The target is a bacterial YHS domain-containing protein, possibly just one domain of it.

Target sequence: MKALLISMLLFTSQLILANEPVSTSFWNNIAIGEHDSLGYYNEGLVASAPTPLGDKQFVVNWQGAQWRFASQASADKFAQDPRRYAPRYNGHCANALSLGEGLINTDGRVWEFFGDKLHLFYAERGRQRWLKGDWQSYQLEADKAWQVILNKI

Its site combines a largely hydrophobic N-terminal helix, a loop bearing Phe26 and Trp27, and a more polar patch around Asn105, Asp107 and Tyr122. An 88-residue minibinder meets it mainly through its second and third helices and its tail.

Starting binder: SKEKMMMKKILKKKMKKVKEEIKELMAENDPNDENVKRMLEEGMAVLKLFYDLIKSGKATLEELRAMHKIVKRGRKMMMNQFPRRDLF

The two are predicted to dock like this:
Amino acid sequence: MKALLISMLLFTSQLILANEPVSTSFWNNIAIGEHDSLGYYNEGLVASAPTPLGDKQFVVNWQGAQWRFASQASADKFAQDPRRYAPRYNGHCANALSLGEGLINTDGRVWEFFGDKLHLFYAERGRQRWLKGDWQSYQLEADKAWQVILNKI
Amino acid sequence: SKEKMMMKKILKKKMKKVKEEIKELMAENDPNDENVKRMLEEGMAVLKLFYDLIKSGKATLEELRAMHKIVKRGRKMMMNQFPRRDLF
């Protein structure tokens, strides 16, 4: 009980500190389905492999969200340069942004690299649309939509 | 204590409305969709936990306000995403 109440107070105070939205659960501030954002950069990771989960022991708090990592080394690397390793749009669905549908949270299970940048998707349908279509055009539209959202906060 | 009593009433009313909204979304969506199931069940679990905490009588005003912020934020995100999930 006490640990949960402490976690709630931390969650709400971290929301005040956020400058950019981060894709989290609806009901907590844990980023990208507890996935280790650096784990996607492991050489040899393929779409059929298990997605890289983080651990509640290794945390960086950034932009009002709790980012989890598989090791302290990964957490430290993220902390030194979060924008380098965070997914585009702070983990929001790239496809939704490219379609003008706004911010849609993801859980980190559907991912892909486009132009050496990590992108997350709500569903496999969006990932396939980008793989089979003109992803550079879609990325441009998602970037524009993201910038509009950031300018309003 | 008057502020605390008022916050409890506000929070319980919001939680009841959100619970009804979650149940409607569960009824309107494919029960085999793991995203639907996981996210909506997580919401039900959080609401049950908060109800038990309120019932215990041990939550402070600050903790009640935190619960309210969590429920408001969660409802807003859920209602933005789940009704439209087929669009993305």
């Amino acid at each position: 009980m006490k640990a949960l109440l402490i976690s709630m107070l931390l969650f709400t105070s971290q929301l005040i500190l956020a400058n950019e939205p981060v894709s989290t659960s609806f009901w907590n501030n844990i980023a990208i389905g507890e996935h280790d954002s650096l784990g996607y950069y492991n050489e040899g990771l393929v779409a059929s492999a298990p997605t890289p989960l983080g651990d509640k022991q290794f945390v960086v708090n950034w932009q009002g969200a709790q980012w989890r990592f598989a090791s302290q080394a990964s957490a430290d690397k993220f902390a030194q340069d979060p924008r380098r390793y965070a997914p585009r749009y702070n983990g929001h669905c790239a496809n939704a942004l490219s379609l003008g549908e706004g911010l849609i949270n993801t859980d980190g299970r559907v991912w892909e690299f486009f132009g050496d940048k990590l992108h997350l998707f709500y569903a496999e349908r969006g990932r396939q649309r980008w793989l089979k279509g003109d992803w550079q055009s879609y990325q441009l539209e998602a970037d524009k939509a993201w910038q509009v959202i950031l300018n309003k906060i | 204590s008057k502020e605390k009593m008022m916050m409890k009433k506000i929070l319980k009313k919001k939680m009841k409305k959100v619970k009804e909204e979650i149940k409607e979304l569960m009824a309107e969506n494919d029960p085999n969709d793991e995203n639907v199931k996981r996210m909506l069940e997580e919401g039900m679990a959080v609401l049950k936990l908060f109800y038990d905490l309120i019932k215990s009588g041990k939550a402070t005003l600050e903790e009640l306000r935190a619960m309210h912020k969590i429920v408001k934020r969660g409802r807003k995100m859920m209602m933005n995403q789940f009704p439209r999930r087929d669009l993305f």

All structures and outcomes here are computed, so even plausible binding effects remain unmeasured predictions. Mutations are in the binder, and each round is compared with the working design, the best so far.

## Round 1

Problem: Binder Leu49, in helix 2, packs against target Leu4. What does L49Y do?

Solution: It ranks level with the start, which stays the working design. Tyr49 reaches target Met1 and Leu5 instead, apparently trading one hydrophobic contact for another.

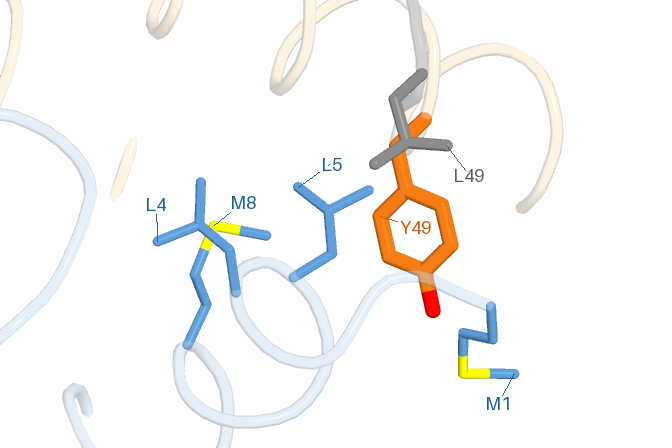
L49Y beside target Met1, Leu4, Leu5 and Met8, with the old side chain gray, the new orange and the target blue. Each close-up shows one of several predicted models, with close polar atoms joined by dashes; the description keeps to bonds found in a majority of the models.

## Round 2

Problem: Gly43 in helix 2 grazes target Trp27, while Glu63 in helix 3 rests on target Leu5 and Leu9. How does G43I+E63L fare?

Solution: The pair scores far below the working design and is dropped. No reliable binding arrangement emerges. Isoleucine may crowd a space that suits glycine, though the mutations are not tested separately.

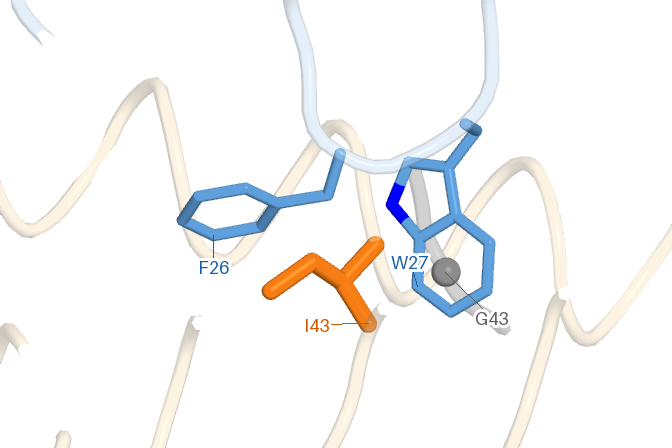
G43I near target Phe26 and Trp27.

## Round 3

Problem: What happens when L49W replaces the leucine touching target Leu4?

Solution: The mutation is predicted to be tolerated but is not kept. Trp49 spans target Leu4, Leu5 and Met8. Neither aromatic helps, suggesting that leucine already suffices here.

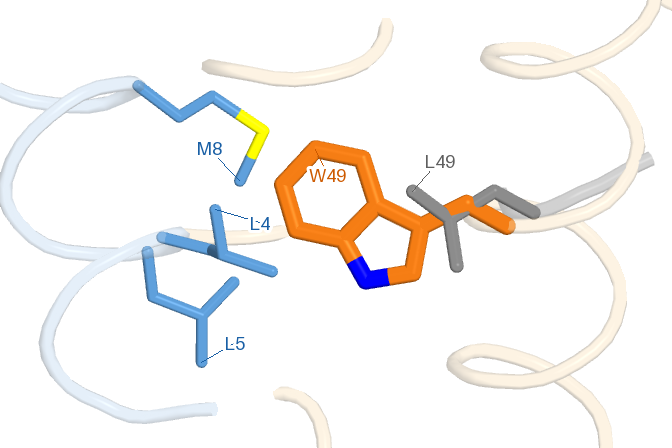
L49W with target Leu4, Leu5 and Met8.

## Round 4

Problem: Val18 in helix 1 brushes target Trp27. Gln81 in helix 3 contacts target Phe26, Ile104 and Asn105, hydrogen-bonding to the Asn105 backbone. Where does V18W+Q81I rank?

Solution: It ranks far lower and is discarded. The binder sits differently, with Ile81 on target Phe26 and Trp27, and Trp18 lacking a stable partner. Losing glutamine's hydrogen bond may matter, as may tryptophan's bulk.

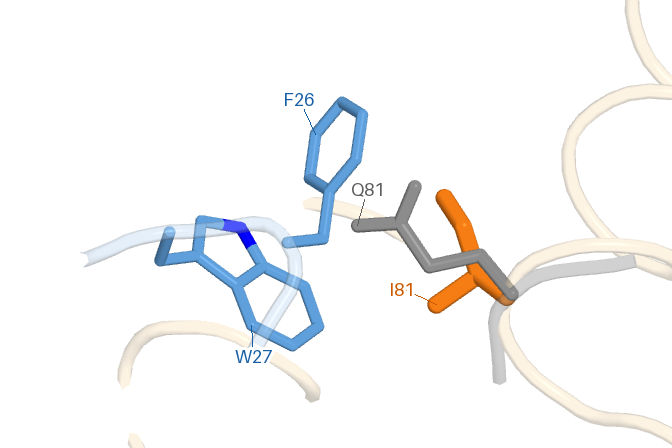
Q81I with target Phe26 and Trp27, the old binder overlaid on the new pose.

## Round 5

Problem: In helix 3, Ala66 touches target Thr12, while Met78, Gln81 and Phe82 surround target Phe26. What follows from A66S+M78Y+Q81V+F82M?

Solution: The set is predicted to be very damaging and is left behind. Tyr78 meets target Phe26 and Trp27, and Val81 meets Phe26 and Tyr122, but Ser66 and Met82 have no lasting contacts. The missing Gln81 hydrogen bond is one suspect among several.

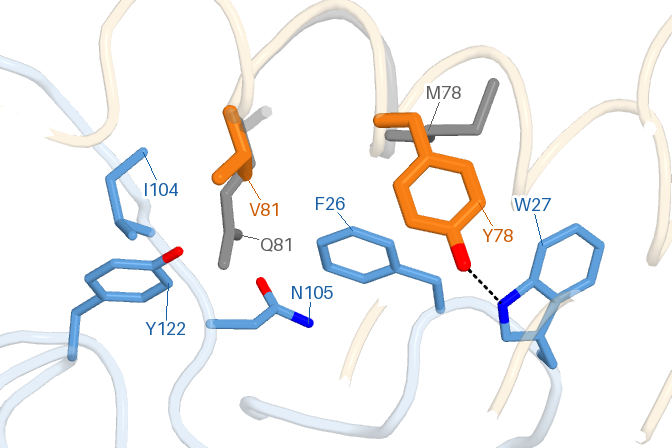
Q81V and M78Y among target Phe26, Trp27, Ile104, Asn105 and Tyr122.

## Round 6

Problem: Phe82, at the end of helix 3, lies against target Phe26. How does F82L compare?

Solution: It scores above the start and becomes the working design. Leu82 keeps the same partner, so contacts alone do not explain the gain. A smaller hydrophobic side chain may fit more comfortably.

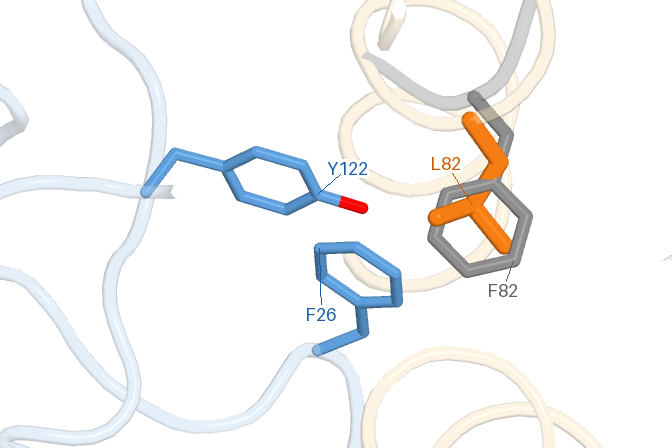
F82L near target Phe26 and Tyr122.

## Round 7

Problem: Val36 in helix 2 skims target Tyr122, and Ile70 in helix 3 packs against target Met8, Phe11 and Thr12. What is the effect of V36D+I70V?

Solution: The ranking is essentially unchanged, and neither is retained. Asp36 hydrogen-bonds to target Tyr122, while the shorter Val70 only grazes Thr12 and Trp27. A polar gain may offset lost packing.

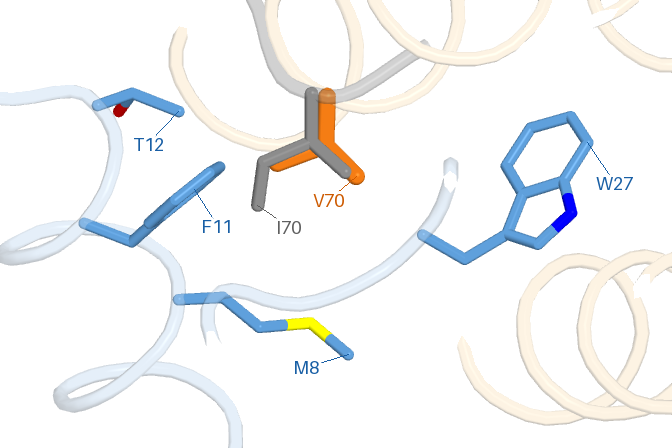
I70V with target Met8, Phe11, Thr12 and Trp27.

## Round 8

Problem: Phe50 in helix 2 leans on target Met8. What does F50L change?

Solution: It scores about the same and is not adopted. Leu50 still reaches target Met8, so this contact seems not to require a ring.

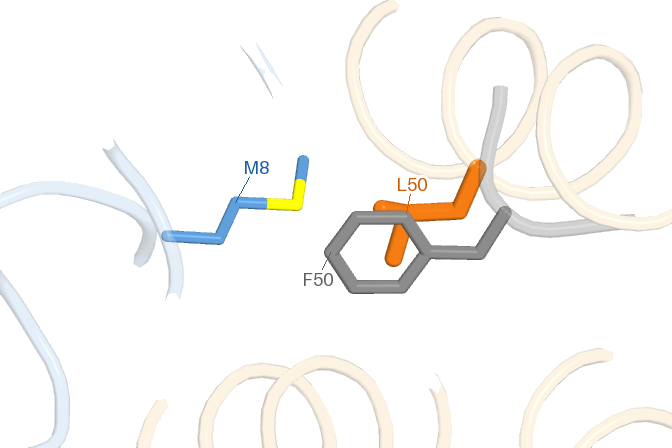
F50L beside target Met8.

## Round 9

Problem: In the working design, Met78 touches target Phe26 and Trp27. How does M78I fare?

Solution: It ranks lower, so methionine stays. Ile78 keeps both partners, although binder Glu63 and Met67 lose contacts with the target helix. Flexible, unbranched methionine may settle against the rings more easily.

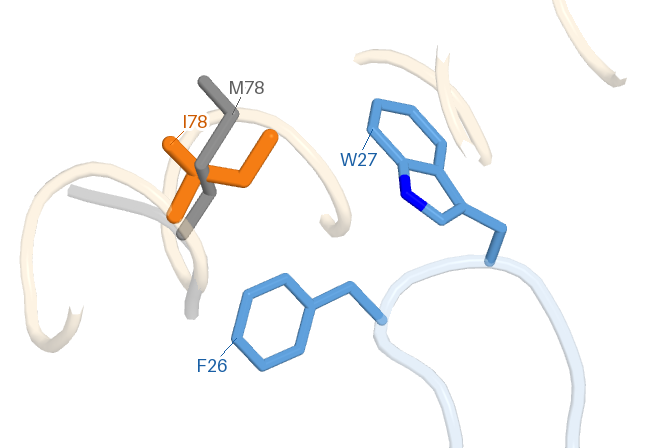
M78I with target Phe26 and Trp27.

## Round 10

Problem: Met39 in helix 2 and Met77 in helix 3 both contact target Phe26. What comes of M39E+M77F?

Solution: The pair is predicted to be advantageous and joins F82L in the working design. Glu39 hydrogen-bonds to target Ser25 and the Phe26 backbone, while Phe77 packs on Phe26. A carboxylate plausibly suits the loop's polar groups and a ring its aromatic face, but their contributions cannot be separated.

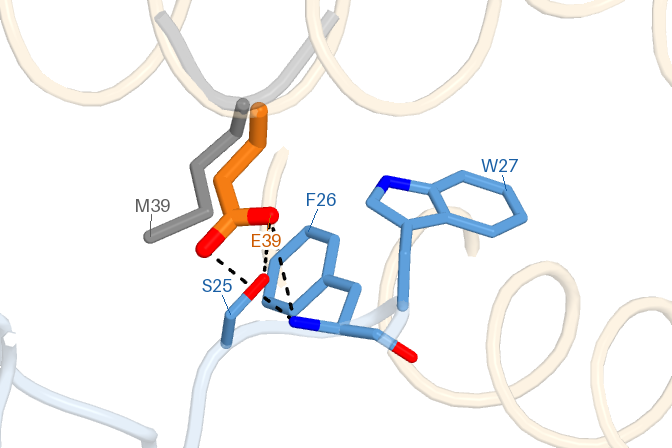
M39E with target Ser25, Phe26 and Trp27.

## Round 11

Problem: Glu62 in helix 3 touches target Leu9, and Gln81 still bonds to the target Asn105 backbone. Where does E62D+Q81D land?

Solution: It scores far below the working design and is rejected. Neither aspartate holds a contact, and binder Arg38 loses its salt bridge to target Asp107. Aspartate may be too short to stand in for Gln81, and it lacks the amide's hydrogen-bond donor.

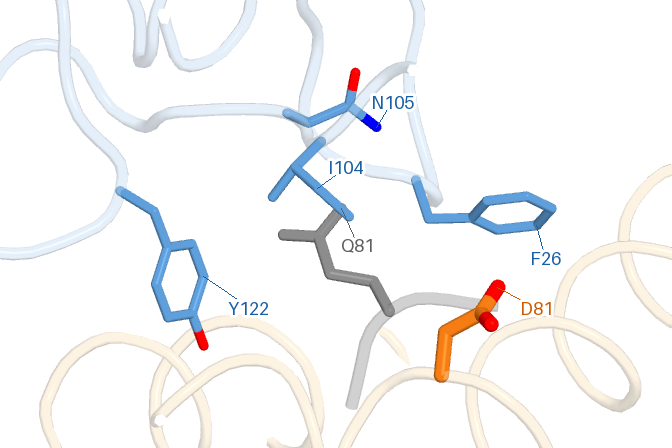
Q81D near target Phe26, Ile104, Asn105 and Tyr122.

## Round 12

Problem: In helix 2, Glu39 and Glu42 both hydrogen-bond to target Ser25, and Glu39 also to the Phe26 backbone. What does E39Y+E42M do?

Solution: This combination ranks far lower and goes no further. The model cannot place the binder with confidence. Removing both carboxylates may undo the loop's polar anchoring, or tyrosine may be too bulky.

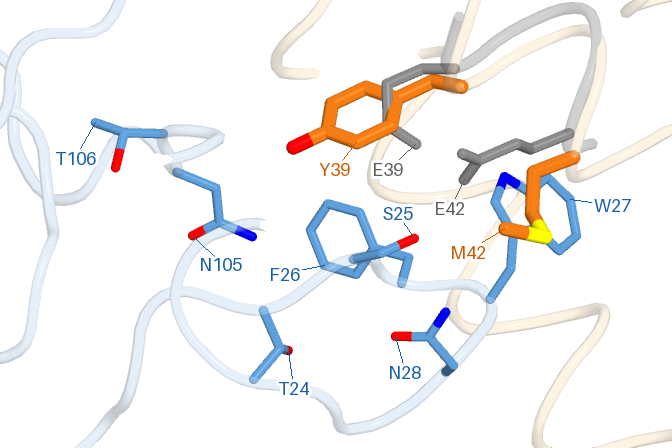
E39Y and E42M near target Thr24 to Asn28, Asn105 and Thr106.

## Round 13

Problem: Leu53 in helix 2 covers target Met1 and Leu5. How does L53V score?

Solution: It scores level with the working design, which is unchanged. Val53 keeps only target Leu5, suggesting that the Met1 contact adds little.

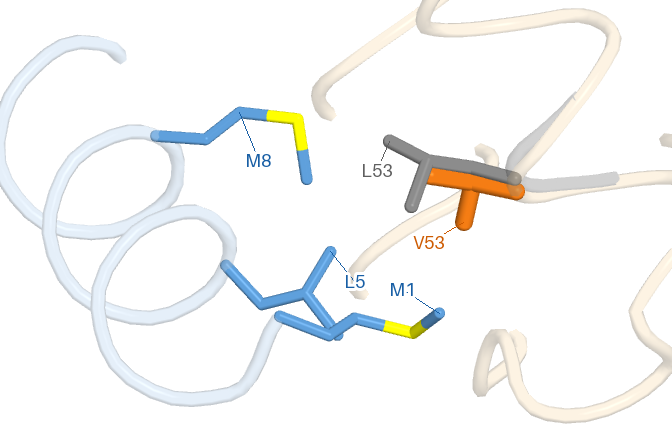
L53V with target Met1, Leu5 and Met8.

## Round 14

Problem: Glu42 bonds to target Ser25, and Ala66 sits against target Met8 and Thr12. What results from E42K+A66Q?

Solution: Both together are predicted to be tolerated, though neither is carried forward. Lys42 only brushes target Ser25 and Trp27, and Gln66 has no consistent contact. The Glu42 hydrogen bond appears dispensable with Glu39 present.

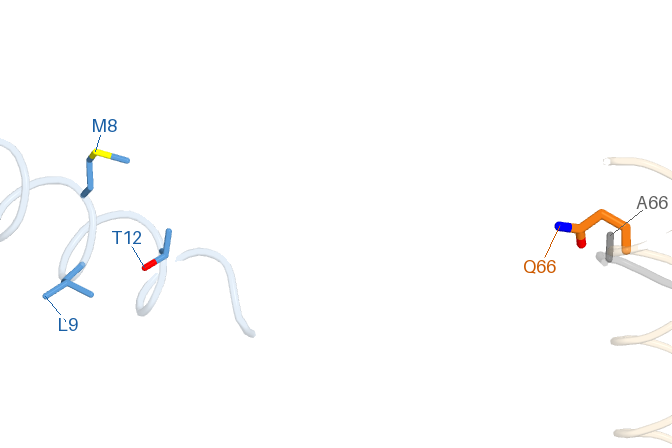
A66Q near target Met8, Leu9 and Thr12.

## Round 15

Problem: Glu42 bonds to target Ser25, and Glu63 touches target Leu5 and Leu9. Val46 in helix 2 grazes target Trp27, as tail residue Asp86 does target Arg125. How does E42Y+V46L+E63L+D86Y rank?

Solution: It ranks about equal and is set aside. Tyr42 and Leu46 pack on target Trp27, and the Tyr86 backbone bonds to Arg125. Leu63 disengages and binder Asn35 loses target Tyr122, perhaps cancelling those gains. Tolerance of E63L here points toward G43I as the trouble in round 2.

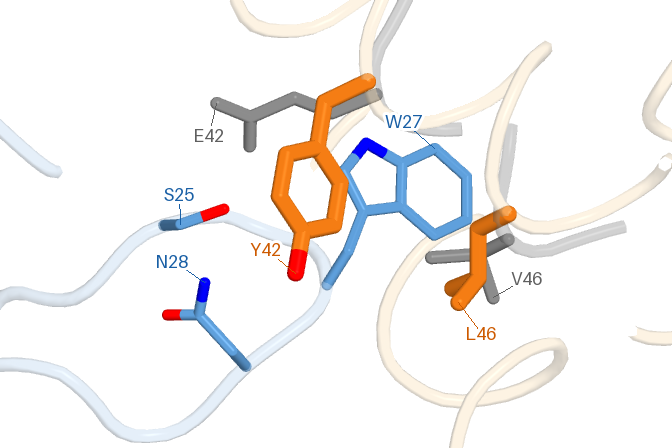
E42Y and V46L with target Ser25, Trp27 and Asn28.

## Round 16

Problem: In helix 2, Asn35 touches target Tyr122 and bonds to its backbone, while Val36 and Val46 skim target Tyr122 and Trp27, respectively. Tail residue Arg85 contacts target Tyr122 and Arg125. What does N35F+V36A+V46L+R85A do?

Solution: It scores above the working design and replaces it. Phe35 nestles among target Phe26, Asn105, Thr106, Asp107 and Tyr122, and Leu46 packs on Trp27. Ala36 stays peripheral, while Ala85 retains the Tyr122 contact and the backbone bond to Arg125. The ring's broad packing is an attractive explanation, but no mutation is isolated.

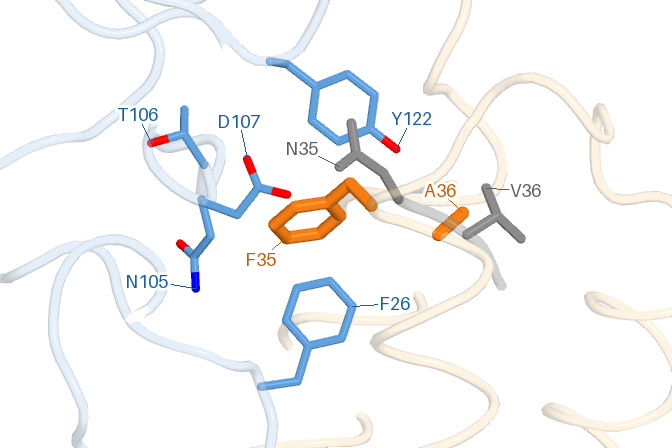
N35F and V36A among target Phe26, Asn105, Thr106, Asp107 and Tyr122.

## What the target favors

The best design carries N35F+V36A+M39E+V46L+M77F+F82L+R85A. It ranks far higher than the start, with a confidently predicted interface.

Final binder: SKEKMMMKKILKKKMKKVKEEIKELMAENDPNDEFAKRELEEGMALLKLFYDLIKSGKATLEELRAMHKIVKRGRKFMMNQLPRADLF

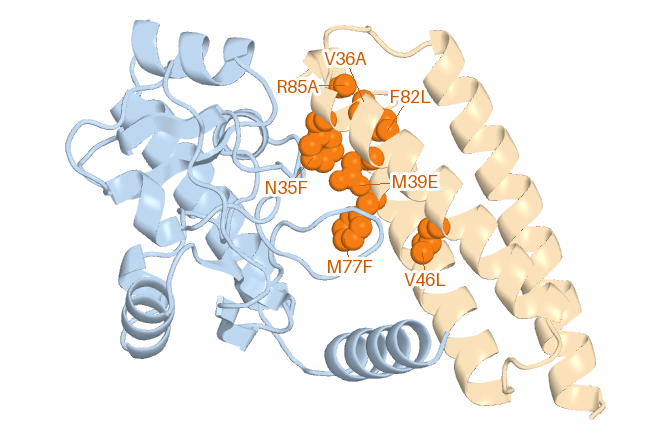
The final complex, with the target pale blue, the binder pale orange and mutated side chains as orange spheres.

The predictions favor a hydrophobic collar around target Phe26 and Trp27, formed by binder Phe35, Leu46, Phe77, Met78 and Leu82. Single mutations support leucine over phenylalanine at 82 and methionine over isoleucine at 78. Polar anchors accompany this collar: binder Glu39 at target Ser25 and the Phe26 backbone, and binder Gln81 at the target Asn105 backbone. Binder Arg38 and Arg84 form salt bridges with target Asp107 and Glu101.

Along the target's N-terminal helix, binder positions 49, 50 and 53 accept different hydrophobic side chains without predicted gain. The predictions discourage replacing Gln81, enlarging Gly43 or removing Glu39 and Glu42 together, though each of these warnings comes from combined mutations.